A nanobody against an Aminobacterium cupin

The nanobody covers a patch of strands and loops on the Cupin 2 conserved barrel domain protein from Aminobacterium, where nonpolar side chains lie beside histidines and charged residues. All structures and outcomes here are computed, not measured. Numbering runs sequentially along each chain and follows no antibody scheme.

Target: MIIRSSQIEELESHPLFGVLDGVGSRTISPDEFYEESNFHEISWVEMEPRALIPEHEHEGCEEIKIIIYGIGMYTEGKQKERVGAGDVILTEKGLRHSLENIGSYPLVYIAISSKCNG

Starting nanobody: EVKLVESGGGLVQPGGSLRLSCAASGSLSKFEETGWYRQTPGKQRDLVADIRSDGSEYYGDSVKGRFTISRDNTKNTVYLQMNSLKPEDTAVYYCYGFSKKHAVYWGQGTQVTVSS

At the start, framework residues Y37, R45 and W106 gather around target L52, while CDR3 residues Y96, F98 and V104 cover target I53, P54 and H56. In CDR2, D50 and Y58 meet target R96. This design is the first running best, and all changes are to the binder.

1. Y58K/A103S underperforms the start in silico by a wide margin. Binder Y58 rests against target R96, while binder A103 has no steady partner. Lysine may be repelled by the arginine, but the candidate cannot be placed reliably and neither change is tested alone. Both are dropped.

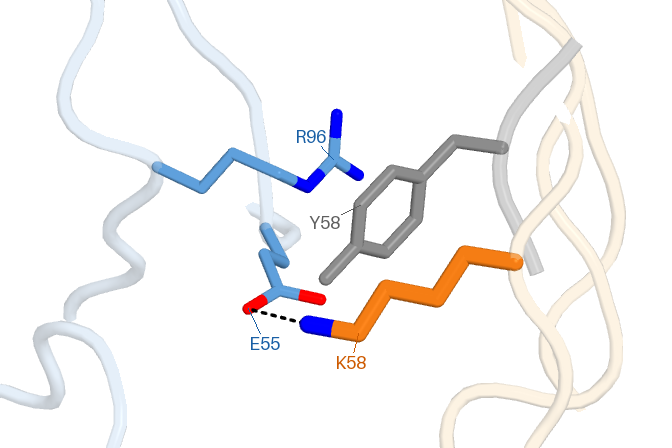
Y58K near target E55 and R96, with the old side chain gray, the new one orange and target residues blue. Throughout, dashed lines are the polar contacts of just the one model drawn; the text follows the consensus of the predictions, so the two can differ.

2. Y58L/Y96I/K100H/A103L is computed to be highly unfavorable. It removes the aromatic rings that lie against target R96 and P54 and alters CDR3 positions that have little or no contact. No dependable pose emerges, so lost ring packing is only a possible cause.

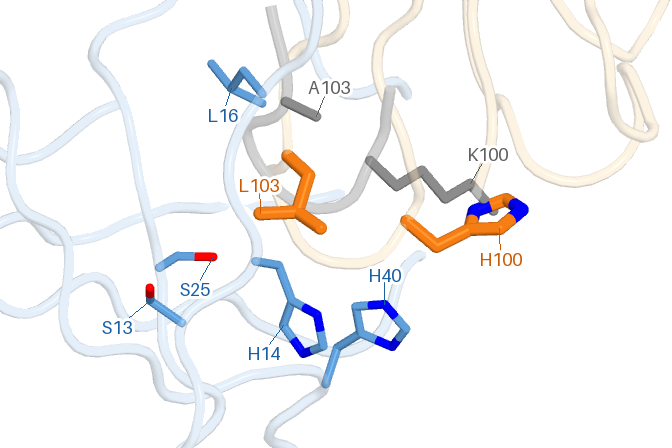
A103L and K100H with target S13, H14, L16, S25 and H40.

3. With V104I/Y105V, the modelled interface deteriorates sharply. In the running best, these CDR3 residues touch target P54 and H14, respectively. The replacements are nonpolar but differently shaped, and the loss of a credible pose suggests that hydrophobicity alone is insufficient here.

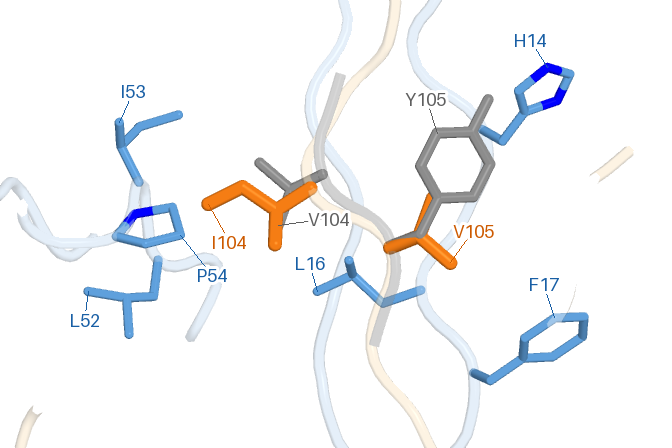
V104I/Y105V overlaid on the earlier pose, near target H14, I53 and P54.

4. F98Y/Y105L greatly underperforms in silico, leaving the start as the running best. It adds a hydroxyl to the ring against target I53 and H56 and removes the ring against target H14. The candidate's placement is too uncertain to show which matters.

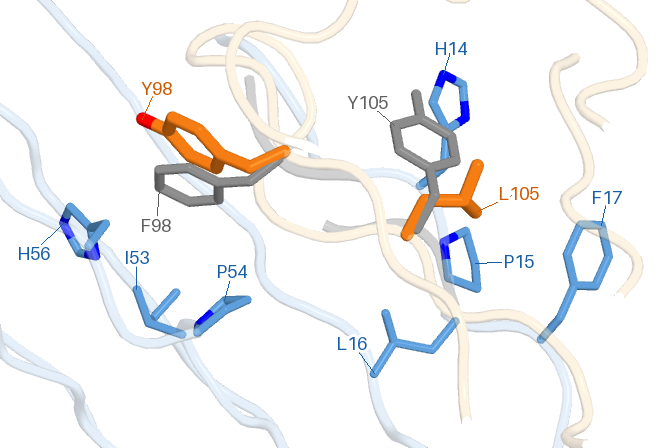
F98Y/Y105L overlaid on the earlier pose, near target H14, I53 and H56.

5. S56K/F98Y outperforms the start in silico and becomes the running best. In CDR2, lysine reaches a salt bridge with target E57 where serine had no steady contact. Binder Y98 keeps the packing on target I53 and H56, adds P54, and hydrogen-bonds to H56. Elsewhere, binder R52 pairs with target E59, and some framework packing moves from target L20 to F17. Either change could supply the gain, though the result casts suspicion on Y105L in candidate 4.

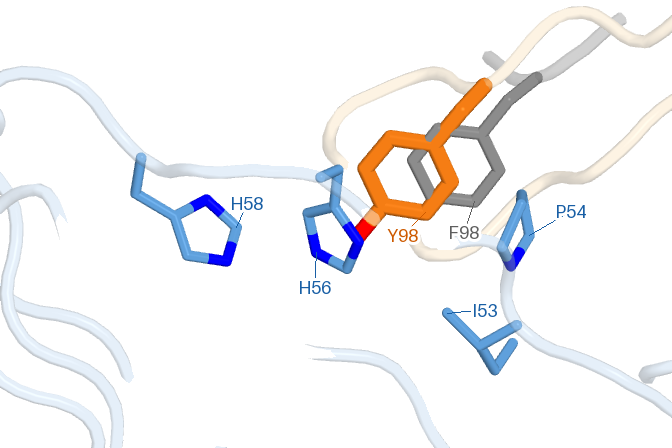
F98Y beside target I53, P54, H56 and H58.

6. Y96R/Y98I/K100L/V104Q makes the modelled interface deteriorate severely. Binder Y96, Y98 and V104 all lie against target P54. Putting charged and polar groups around that proline, while removing the hydroxyl bonded to target H56, plausibly spoils the patch, although there is no reliable structure to inspect.

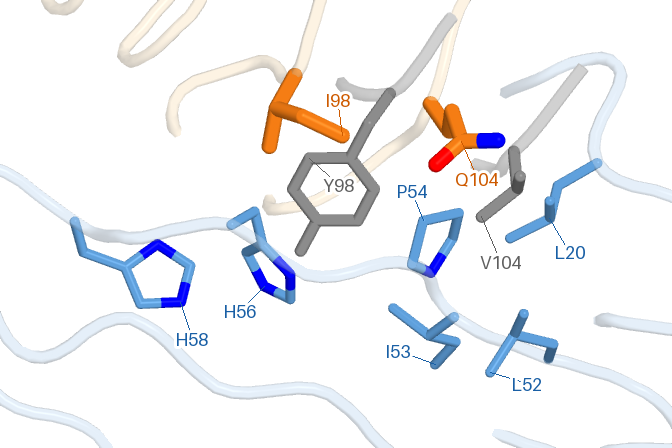
V104Q and Y98I around target I53, P54 and H56.

7. Y96R/K100E is computed to be strongly unfavorable. Arginine replaces the ring on target P54, and glutamate replaces a lysine that grazes target H40 and E41. Poorer packing and repulsion between acids are both possible, but the pose is unresolved.

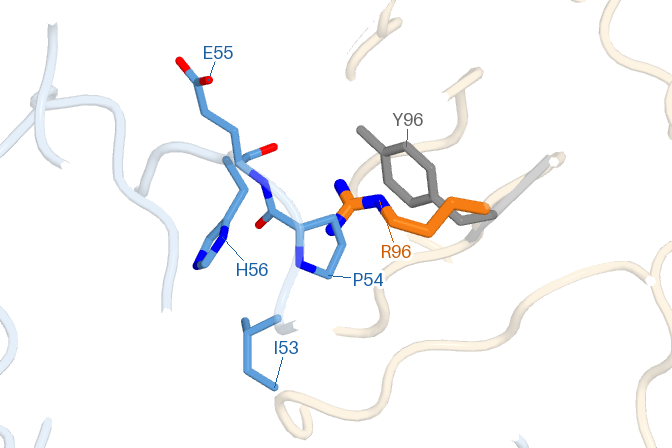
Y96R overlaid on the earlier pose, beside target I53, P54, E55 and H56.

8. D50T/D54Y underperforms heavily in silico. In CDR2, binder D50 forms a salt bridge with target R96, whereas binder D54 sits near the like charge of target E59. Losing the bridge may outweigh any relief from repulsion, or the tyrosine may not fit. The candidate has no trustworthy pose to settle this.

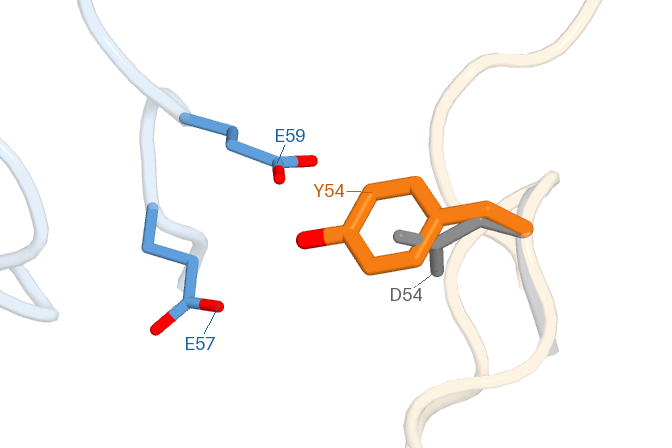
D54Y overlaid on the earlier pose, near target E57 and E59.

9. With E33N/Y58N, the modelled interface improves, and both changes are carried forward. In CDR1, N33 gives up the glutamate's salt bridge to target R96 and only brushes target H56. Binder N58 lies against target R96, as the tyrosine did. These contacts do not explain the gain, but they show that position 58 can do without a ring.

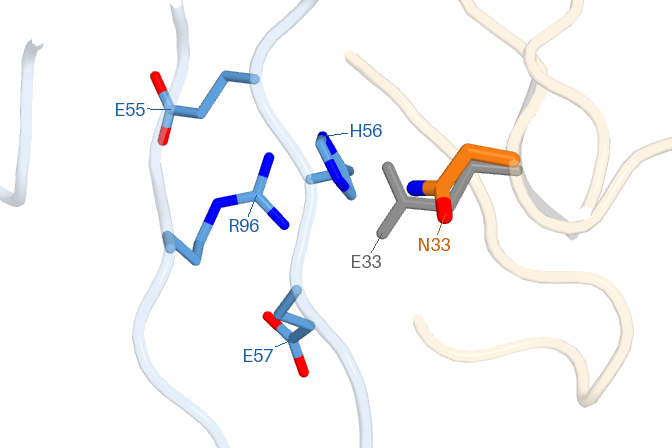
E33N near target E55, H56, E57 and R96.

10. N58H/S99G/K100R/K101G is computed to be favorable and becomes the running best. Binder H58 stays against target R96, and position 99 still has no steady partner. Where K100 only grazed target E41, R100 hydrogen-bonds to target S29 and takes over the salt bridge to target E9 from binder K101. G101 loses the packing on target L11 but keeps the backbone hydrogen bond to target S25 and adds another to E41. Glycine's flexibility may help CDR3 settle, though no single change can be credited.

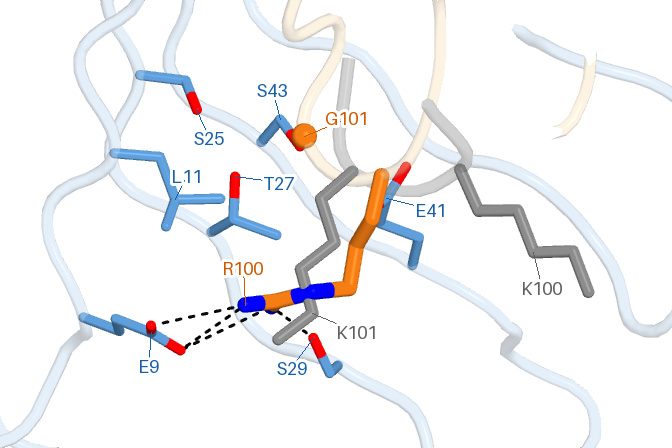
K101G and K100R among target E9, L11, S25, S29 and E41.

11. Y96I/G101S underperforms the running best in silico. Isoleucine still touches target P54. Serine keeps the backbone bond to target S25 and meets T27, but loses the bond to E41, and binder Y105 leaves target S13. A less flexible loop or poorer cover over the proline could be responsible.

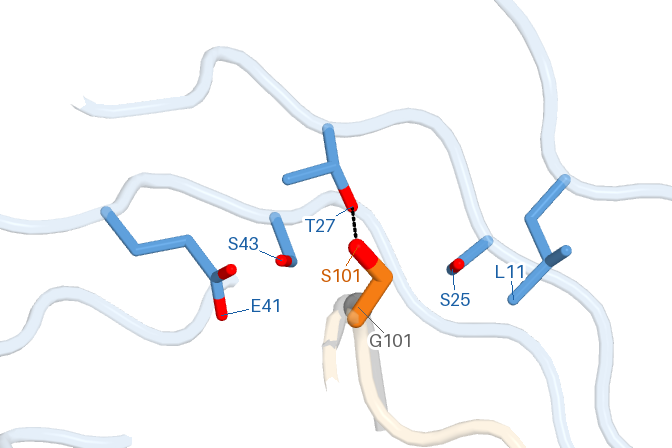
G101S near target S25, T27 and E41.

12. Under Y96L/R100M, the modelled interface deteriorates greatly. Leucine preserves contact with target P54, but methionine finds no steady partner in place of the arginine's bonds to target E9 and S29. That lost polar anchor is the likeliest cause, though leucine may also fit less well than tyrosine.

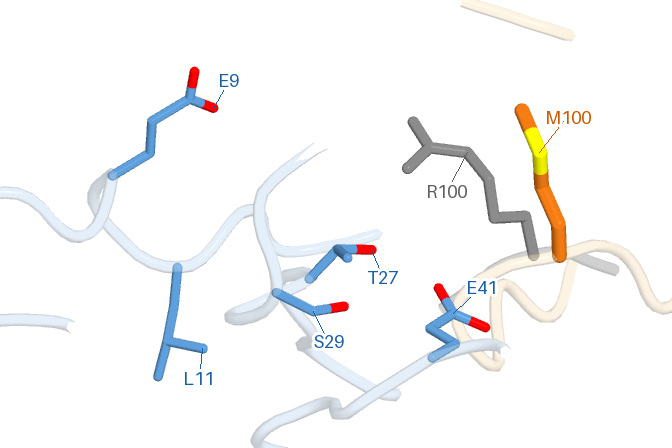
R100M near target E9, S29 and E41.

13. Y98I/G101Q is computed to be unfavorable. Isoleucine stays against target P54 and H56 but loses the packing on I53 and the hydrogen bond to H56. Glutamine retains the glycine's backbone bonds and adds contacts with target T27 and E41, while binder Y105 loses target S13. The additions apparently fail to offset the losses.

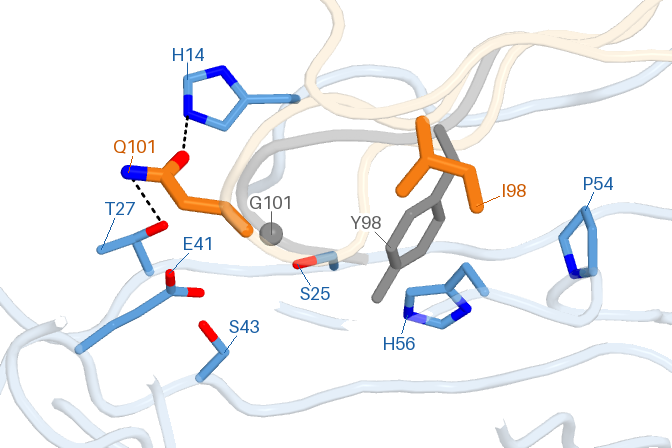
G101Q and Y98I with target S25, T27, E41, P54 and H56.

14. K56R/V104I underperforms in silico. Arginine keeps the salt bridge to target E57, and isoleucine adds target V23 to the valine's contacts with S13, I53 and P54. Binder E32 and R100 gain contacts too. However, binder H102 loses its hydrogen bond to target E63 and its packing on A111, and binder Y105 leaves target S13. The extra bulk at 104 may displace its CDR3 neighbors.

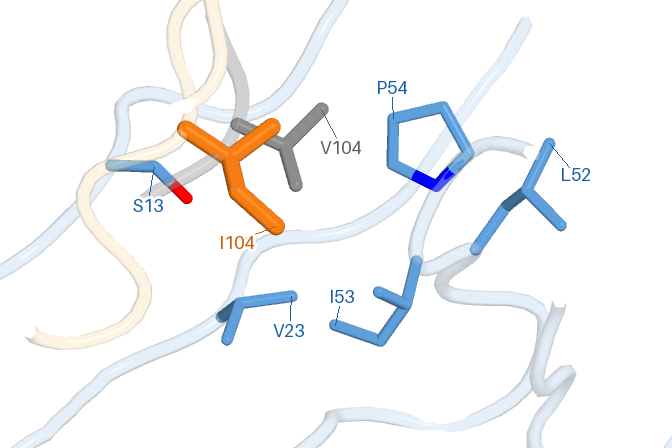
V104I among target S13, V23, I53 and P54.

15. With R100G/G101F, the modelled interface deteriorates. Glycine forfeits the arginine's bonds to target E9 and S29. Phenylalanine keeps the backbone bond to target S25 but trades the one to E41 for packing. Binder H102 switches its hydrogen bond from target E63 to E41, and binder R52 and Y105 lose packing, suggesting that the disturbance spreads beyond the changed residues.

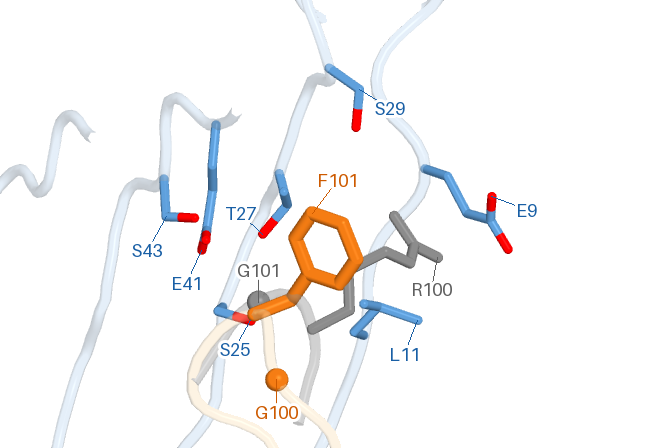
G101F and R100G near target E9, S25, S29 and E41.

16. H102L/V104Y is computed to be very unfavorable. In the running best, binder H102 nestles against target V45, Y109 and A111 and hydrogen-bonds to E63 and Y109. Leucine's side chain cannot make those bonds, and tyrosine may be too large for the valine's place beside target I53 and P54. No convincing pose remains.

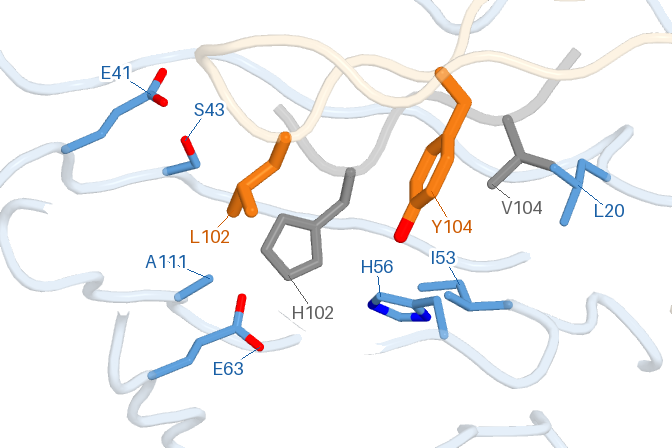
H102L/V104Y with target I53, H56, E63 and A111.

17. H58W/Y98N/H102Y/V104W underperforms drastically in silico. It removes the ring that covers target I53, P54 and H56 while enlarging the side chains facing target R96, E63 and I53. Lost packing and crowding are reasonable guesses, but the binder cannot be positioned with confidence.

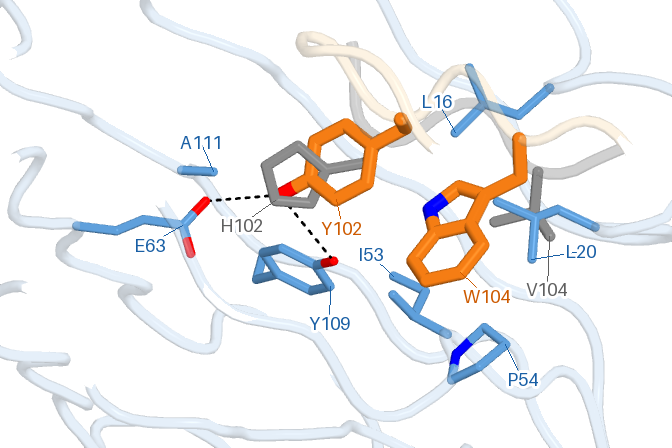
H102Y and V104W with target I53, P54, E63, Y109 and A111.

18. H58D/R100F/H102Y/Y105L is computed to be unfavorable and is not kept. In a shifted pose, binder D58 forms a salt bridge with target R96 but approaches the like charge of E57. Binder F100 exchanges the arginine's polar bonds for packing on target H40, H58 and S113. Binder Y102 still bonds to target E63 but loses Y109, and binder L105 meets target F17 instead of S13. With binder G101 also losing its bond to target E41, the new contacts seem a poor trade.

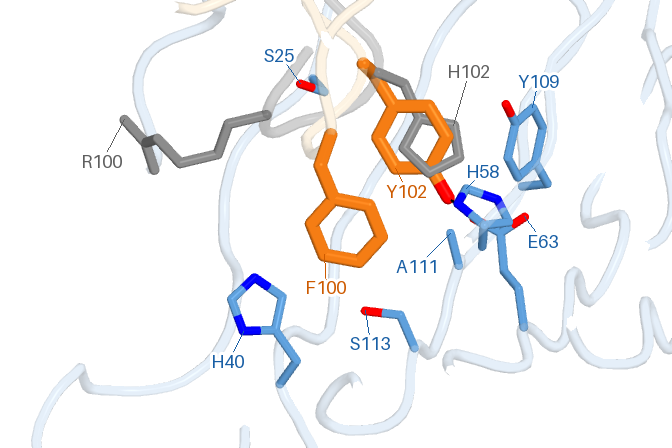
H102Y and R100F among target H40, H58, E63, Y109 and S113.

The best design overall is candidate 10, which carries E33N/S56K/Y58H/F98Y/S99G/K100R/K101G and far outperforms the start in silico.

Final nanobody: EVKLVESGGGLVQPGGSLRLSCAASGSLSKFENTGWYRQTPGKQRDLVADIRSDGKEHYGDSVKGRFTISRDNTKNTVYLQMNSLKPEDTAVYYCYGYGRGHAVYWGQGTQVTVSS

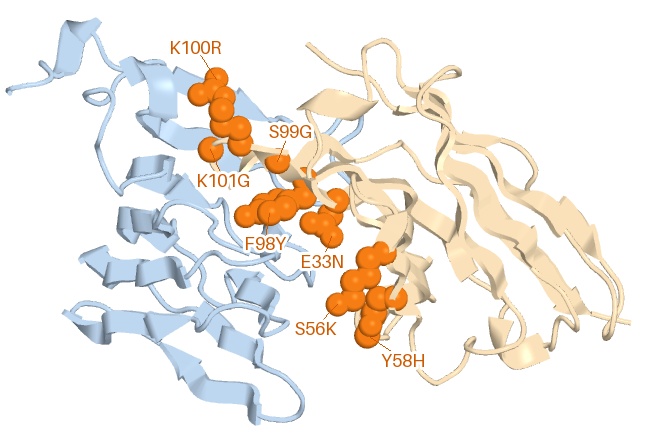
The whole final complex, with the target pale blue, the binder pale orange and side chains that differ from the start as orange spheres.

The predictions favor a binder that covers target L52, I53 and P54 with aromatic and compact nonpolar side chains. Framework Y37, R45 and W106, which are never varied, share this patch with CDR3 Y96, Y98 and V104, and the Y98 hydroxyl suits target H56. Elsewhere in CDR3, the favored combination is arginine at 100 for target E9 and S29, glycine at 101 for backbone bonds to target S25 and E41, and histidine at 102 for target E63 and Y109. In CDR2, the models favor complementary charges, with binder D50 facing target R96 and binder R52 and K56 facing the acidic stretch at target E57 and E59. Binder position 58 accommodates asparagine or histidine.

The predictions disfavor candidates that remove the rings at binder 96, 98 or 105, enlarge V104, replace D50, G101 or H102, or give up the positive charge at 100. Since every change is tested alongside others, these preferences are inferences. In these models, extra packing repeatedly fails to compensate when established hydrogen bonds and salt bridges are lost.